Nanobody substitutions against a LexA DNA-binding domain

The site on this LexA repressor DNA-binding domain-containing protein from Paenibacillus is mostly helical and rich in carboxylates, with arginines and methionines among them. A binder must accommodate both signs of charge while finding nonpolar surface to cover. Every structure and outcome here is a prediction, and none comes from experiment.

Target: MERLSRRQEEAFQAIKEYFRDNGYPPTSRELGDMMGIASSSTAHGYLERLEKKGYIKRTSSTPRGIKILKEVDYFGE

Starting nanobody: QVQLVESGGGLVQAGGSLRLSCAASGSISNFLRMGWYRQAPGKQRELVAAIYRSGLIRYADSVKGRFTLSRDNAKNTVYLQMNSLKPEDTAVYYCNVFRFSRYWGQGTQVTVSS

Here is the predicted structure of the unmutated complex.
Amino acid sequence: MERLSRRQEEAFQAIKEYFRDNGYPPTSRELGDMMGIASSSTAHGYLERLEKKGYIKRTSSTPRGIKILKEVDYFGE
Amino acid sequence: QVQLVESGGGLVQAGGSLRLSCAASGSISNFLRMGWYRQAPGKQRELVAAIYRSGLIRYADSVKGRFTLSRDNAKNTVYLQMNSLKPEDTAVYYCNVFRFSRYWGQGTQVTVSS
């Protein structure tokens, strides 16, 4: 499984943190809000890269359709 | 290492108000989320209010309309204005910041008497 960049790791950890707080994954817009990203295409790009690297899987037909595939915590939370 | 200093807790009558402050040491412009959690005796710690890096604020349903979170980026401080307090709001309130990991304050007691 490929290593993540610092910003990609922030995105992955944000997805897990959002899920921990809410019981469901964030939307692309909510992820962008956590990361301070205004552009929806940029936020979507992080999801695309995380999916390509095997950290998540997305289902486009399902609201909040992010499934976390990798459970390794970068800092052990 | 981030240090968090909480203040503003105390004892207040139902219907009253308190304002909590949480000041972070050093530069914290990179935090993805800052906010407050609370824990009553025998209960799990729960999110009260959080502000994301974009400035978007989320509240727990139980506090919407009564509590207001704000952030002063120049001072690296978040504030929680708590109005119309109820005995059910009695808890230890913890400041929290997040980026790769969660960092917690020591907690400040809020007690609302009936």
């Amino acid at each position: 499984m490929e290593r993540l960049s610092r910003r990609q790791e922030e995105a992955f950890q944000a997805i897990k943190e959002y899920f921990r707080d809410n019981g469901y994954p964030p939307t692309s817009r909510e992820l962008g809000d956590m990361m301070g990203i205004a552009s929806s295409s940029t936020a979507h790009g992080y999801l695309e890269r995380l999916e390509k690297k095997g950290y998540i899987k997305r289902t486009s037909s399902t609201p909040r359709g992010i499934k976390i595939l990798k459970e390794v915590d970068y800092f052990g939370e | 290492q981030v240090q968090l200093v909480e203040s503003g807790g105390g004892l207040v009558q139902a219907g009253g108000s308190l304002r909590l402050s949480c000041a972070a040491s050093g530069s914290i412009s990179n935090f993805l989320r800052m906010g407050w959690y609370r824990q009553a005796p025998g209960k799990q710690r729960e999110l009260v209010a959080a502000i994301y890096r974009s400035g978007l604020i989320r509240y727990a349903d139980s506090v919407k309309g009564r509590f207001t979170l704000s952030r002063d980026n120049a001072k690296n401080t978040v504030y929680l204005q708590m109005n119309s307090l109820k005995p059910e709001d009695t808890a230890v309130y913890y400041c929290n910041v997040f980026r790769f990991s969660r960092y917690w304050g020591q907690g400040t007691q809020v007690t609302v008497s009936s």

Numbering is sequential along each chain, with no antibody scheme. Each mutant is compared with the reference, the best design so far.

Mutant 1. R99Y, in CDR3, makes the modelled interaction stronger. The arginine forms a salt bridge with target E10, whereas the tyrosine hydrogen-bonds to and packs against target R6 and E10. Binder F100 also gains contact with target Q13, though binder F98 leaves target A14. A neutral ring with a hydroxyl probably suits a spot where opposite charges sit together. R99Y enters the reference.

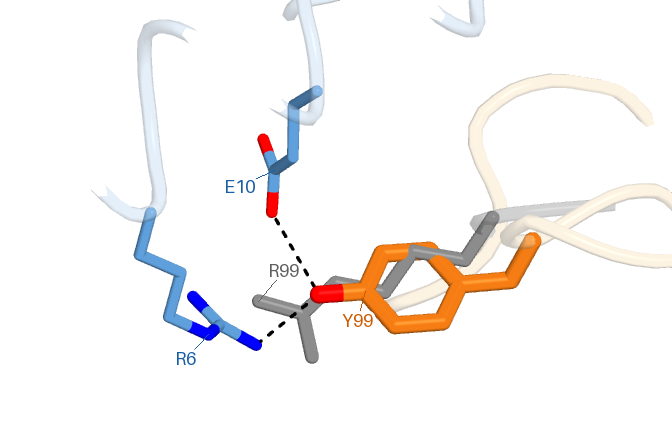
R99Y beside target R6 and E10, with the old side chain gray, the new one orange and target residues blue. In every panel, a dashed line is a polar contact in that particular model; the description keeps to bonds found in a majority of the models.

Mutant 2. With R102V, also in CDR3, the modelled interaction gets much weaker. The arginine lies against target E17 and R20 and forms salt bridges with E17 and D21. Valine has neither that reach nor that charge, which may explain why the mutant cannot be placed reliably on the target. The reference keeps R102.

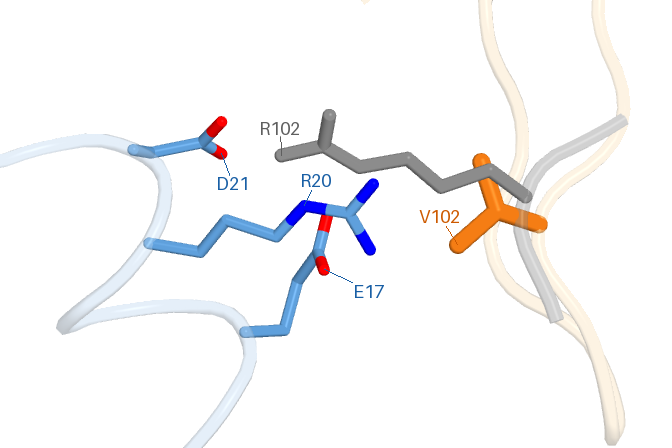
R102V laid onto the earlier design's pose, near target E17, R20 and D21.

Mutant 3. R53K, in CDR2, weakens the modelled interaction. In the reference, the arginine pairs with target E10 and hydrogen-bonds to the backbone of target M35, while its own backbone bonds to that of target D33. Lysine loses these links but stays against target M35 and G36, still near the positive R7. Charge alone seems insufficient without the broad guanidinium group, and R53 stays.

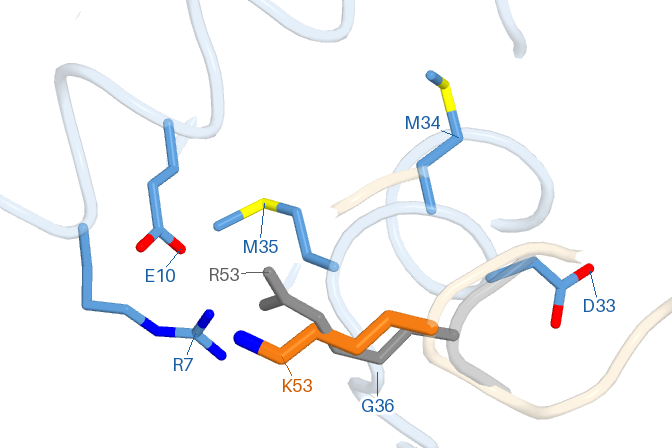
R53K with target R7, E10, D33, M34, M35 and G36.

Mutant 4. The modelled interaction strengthens with L56V, in CDR2. Leucine and valine both rest against target D33. Elsewhere, binder framework residue L47 gains contact with target D21, while binder R53 and S54 each give up a hydrogen bond to D33. These mixed changes offer no clear explanation for the gain. L56V joins R99Y in the reference.

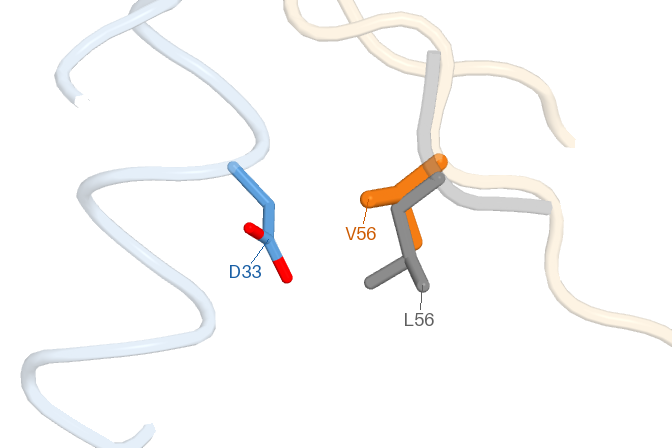
L56V next to target D33.

Mutant 5. R102E leaves the modelled interaction far weaker. The arginine has a salt bridge to target E17 and lies along target R20. Glutamate might pair with R20, but it would also bring negative charge toward E17, a plausible reason that no dependable pose emerges. The substitution is dropped.

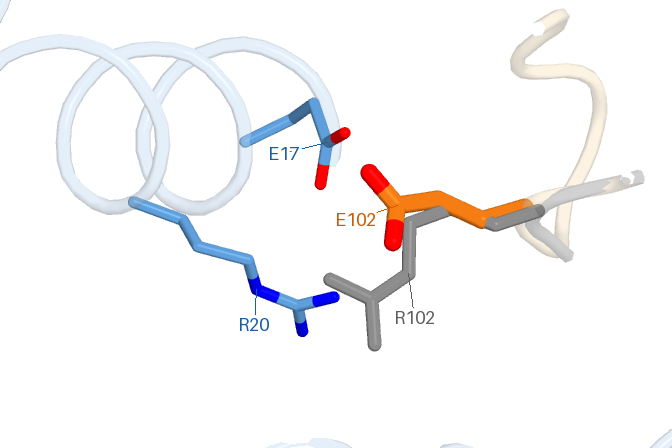
R102E superimposed on the earlier design's pose, with target E17 and R20.

Mutant 6. Y99R restores the starting residue, and the modelled interaction gets weaker. Tyrosine's hydrogen bonds to target R6 and E10 and its packing on E10 give way to an E10 salt bridge, with the new positive charge close to R6. Binder F100 also loses target Q13. This agrees with mutant 1 and suggests that the salt bridge does not repay the lost packing and nearby repulsion. Y99 remains.

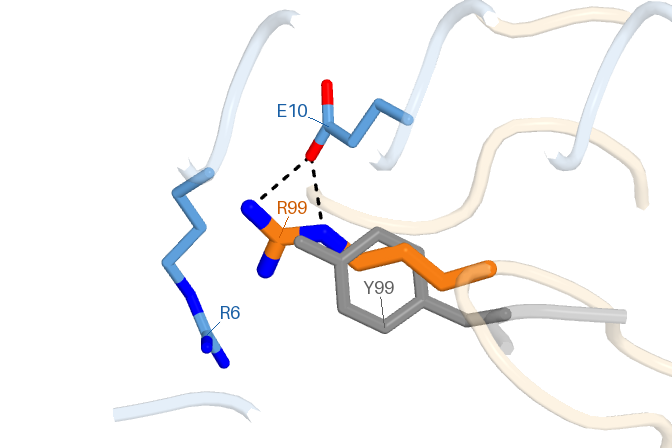
Y99R alongside target R6 and E10.

Mutant 7. R33Y, in CDR1, greatly weakens the modelled interaction. Arginine lies against target E17 and forms salt bridges with E17 and D21, while tyrosine only contacts target M34. Binder Y99 also loses its hydrogen bond to target E10. Nonpolar contact appears a poor exchange for pairing with these carboxylates, and the reference is unchanged.

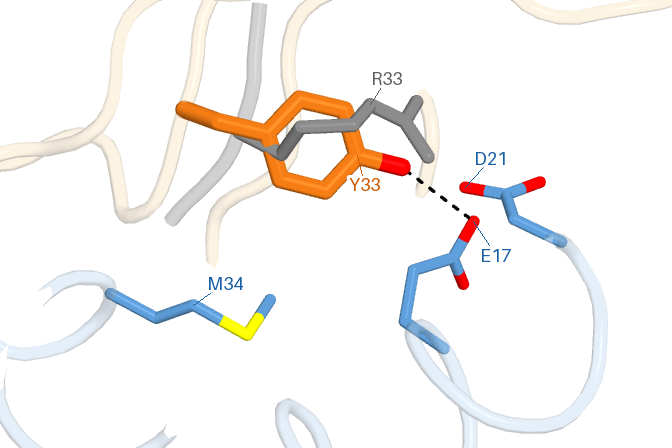
R33Y with target E17, D21 and M34.

Mutant 8. After R58K, in CDR2, the modelled interaction is about the same. Arginine pairs with target E30 but sits near target R64; lysine instead hydrogen-bonds to target Y18, N22 and Y24. Either the two arrangements are of similar value or this position contributes little. R58 is retained.

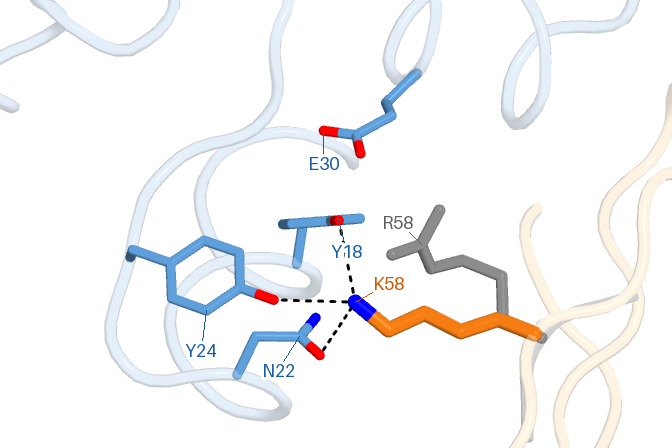
R58K among target Y18, N22, Y24 and E30.

Mutant 9. R102Y makes the modelled interaction much weaker. Tyrosine could in principle pack along target R20 as the arginine does, but it cannot form the salt bridge to target E17, and the predicted placement is again uncertain. Taken with valine and glutamate, this points to a need for positive charge that bulk cannot meet. R102 stays.

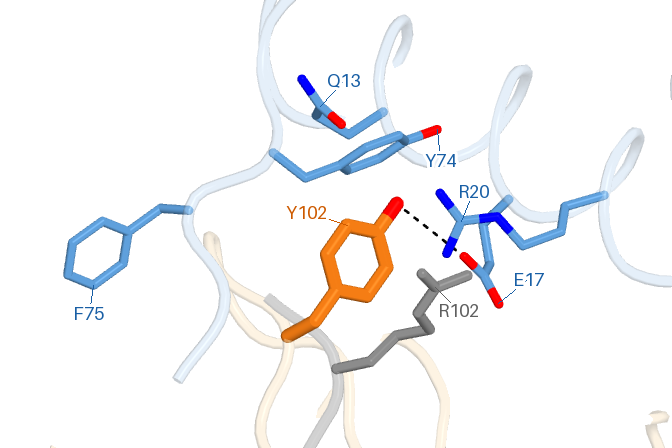
R102Y near target Q13, E17, R20, Y74 and F75.

Mutant 10. A weaker modelled interaction follows S54K, in CDR2. Serine sits against target D33 and hydrogen-bonds to its backbone. Lysine keeps the backbone-to-backbone bond but loses serine's other bond there, adding a D33 salt bridge and contact with target G36 and I37. Meanwhile, binder L47 leaves target D21 and binder R58 loses target E30. The longer side chain may shift the binder at a cost that outweighs the local gains. S54 is kept.

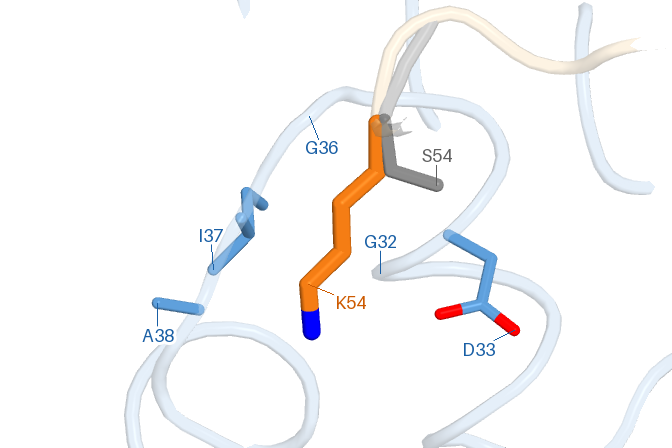
S54K beside target G32, D33, G36, I37 and A38.

Mutant 11. With R33K, the modelled interaction gets stronger. Lysine preserves arginine's packing on target E17 and its salt bridges to E17 and D21. Binder R58 is no longer close to the like charge of target R64. The smaller charged group may fit the acidic pair better, although the nearly identical contacts leave the cause open. R33K is carried forward with L56V/R99Y.

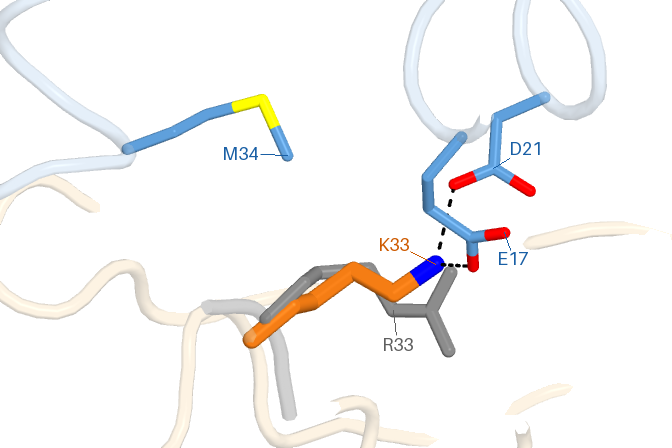
R33K with target E17, D21 and M34.

Mutant 12. R58W leaves the modelled interaction essentially unchanged. In this reference the arginine only grazes target E30, and tryptophan makes similarly faint contact with target N22. Since lysine and a large aromatic are both tolerated, position 58 probably lies at the margin of the interface. The reference keeps R58.

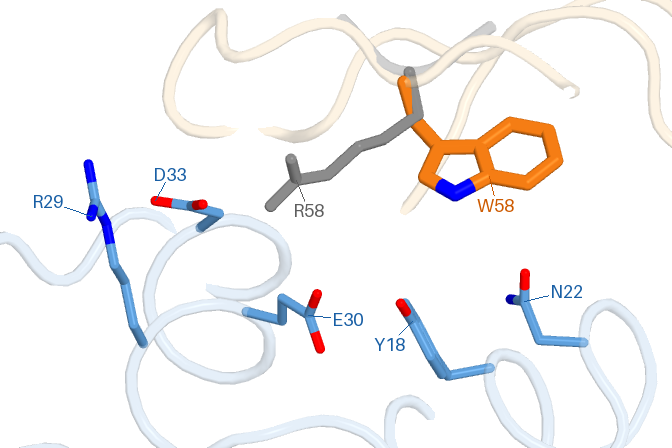
R58W near target Y18, N22, R29, E30 and D33.

Mutant 13. The modelled interaction weakens with K33N. Asparagine still reaches target E17 and D21, but neutral hydrogen bonds replace the salt bridges, and the packing on E17 goes. Binder R102 also loses its E17 packing and D21 salt bridge. As with tyrosine, removing the positive charge here seems costly even when polar contact survives. K33 remains.

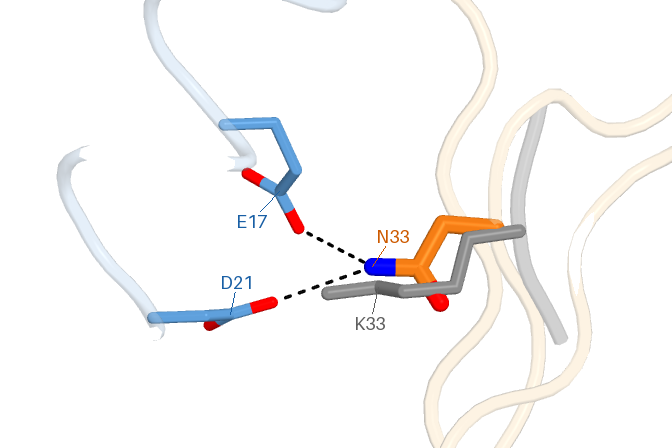
K33N facing target E17 and D21.

Mutant 14. F98T, in CDR3, gives a weaker modelled interaction. The phenyl ring covers target Q13 and E17. Threonine keeps contact with E17 and adds a hydrogen bond to it, but neither it nor binder F100 now reaches Q13, which binder L32 contacts instead. Broad coverage of this helix is probably worth more than the new bond. F98 is retained.

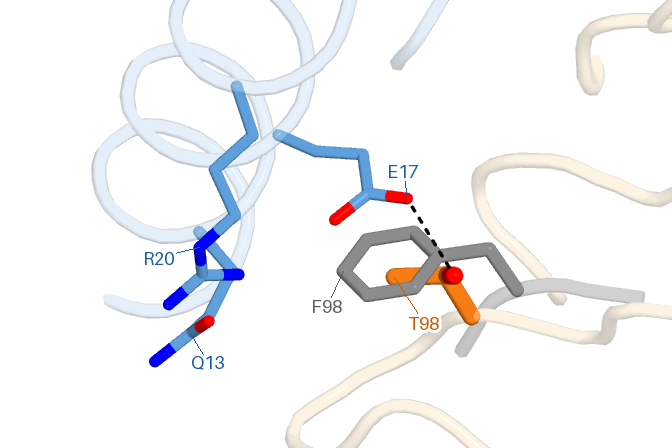
F98T with target Q13, E17 and R20.

Mutant 15. On making R53Y, the modelled interaction gets weaker. Tyrosine still touches target M35 but gives up the E10 salt bridge, the hydrogen bond to the M35 backbone and contact with G36. Escaping the like charge of target R7 apparently does not compensate. Lysine loses the same E10 and M35 bonds, suggesting that they are why arginine is preferred. R53 stays.

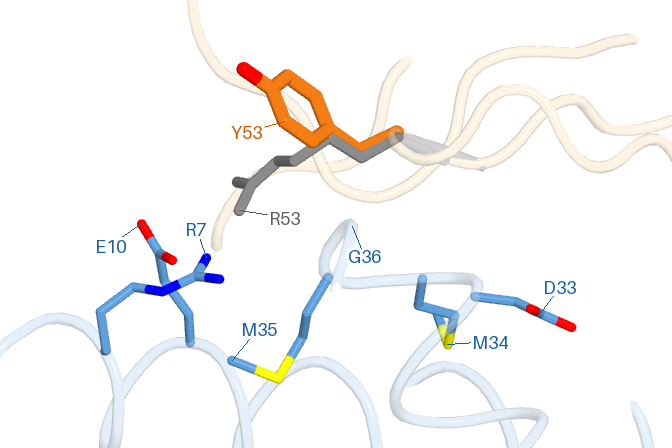
R53Y with target R7, E10, D33, M34, M35 and G36.

Mutant 16. L32Y, in CDR1, weakens the modelled interaction. Leucine contacts only target M35, while tyrosine also packs against target E10 and M34 and hydrogen-bonds to R7 and E10. However, binder R53 loses its E10 salt bridge and its bond to the M35 backbone. The larger ring may be displacing a more valuable neighbor. L32 is kept.

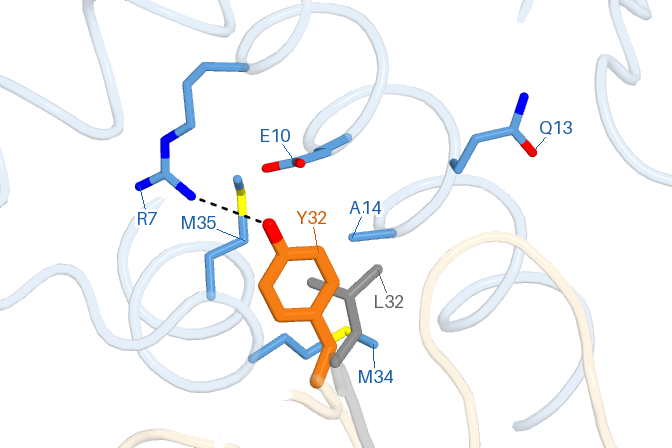
L32Y among target R7, E10, Q13, A14, M34 and M35.

The best design overall is mutant 11, which carries R33K/L56V/R99Y. Its modelled interaction is far stronger than that of the starting nanobody, and its interface is predicted with confidence.

Final nanobody: QVQLVESGGGLVQAGGSLRLSCAASGSISNFLKMGWYRQAPGKQRELVAAIYRSGVIRYADSVKGRFTLSRDNAKNTVYLQMNSLKPEDTAVYYCNVFYFSRYWGQGTQVTVSS

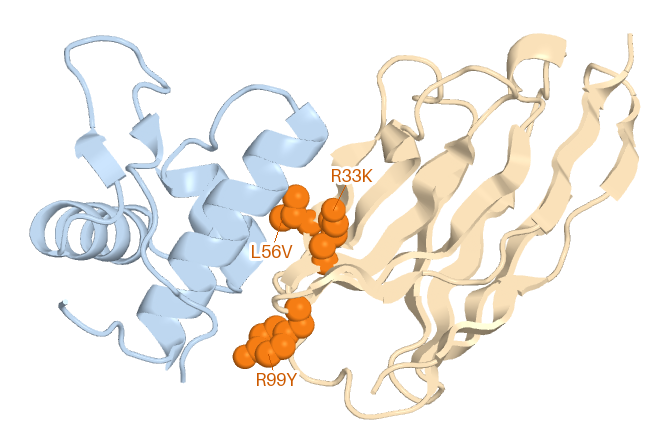
The whole final complex, with the target pale blue, the binder pale orange and the side chains that differ from the start as orange spheres.

The predictions favor positive charge facing target E17 and D21, supplied by lysine at binder position 33 and arginine at 102. Binder framework residues Y37 and L47 also contact D21, though neither is varied here. Along the same target helix they favor aromatics, with F98 over Q13 and E17, Y99 packing and hydrogen-bonding at E10, and the untested F100 alongside. Around target D33 to G36, they favor arginine at binder position 53, linking E10 to the M35 backbone, with compact side chains nearby: L32, S54 and V56. Position 58 appears permissive.

The predictions argue against neutral residues at binder position 33, neutral or acidic ones at 102, arginine at 99 beside target R6, and a small polar residue at 98. They also disfavor the larger side chains tried at 32 and 54, whose new contacts come at the expense of existing ones.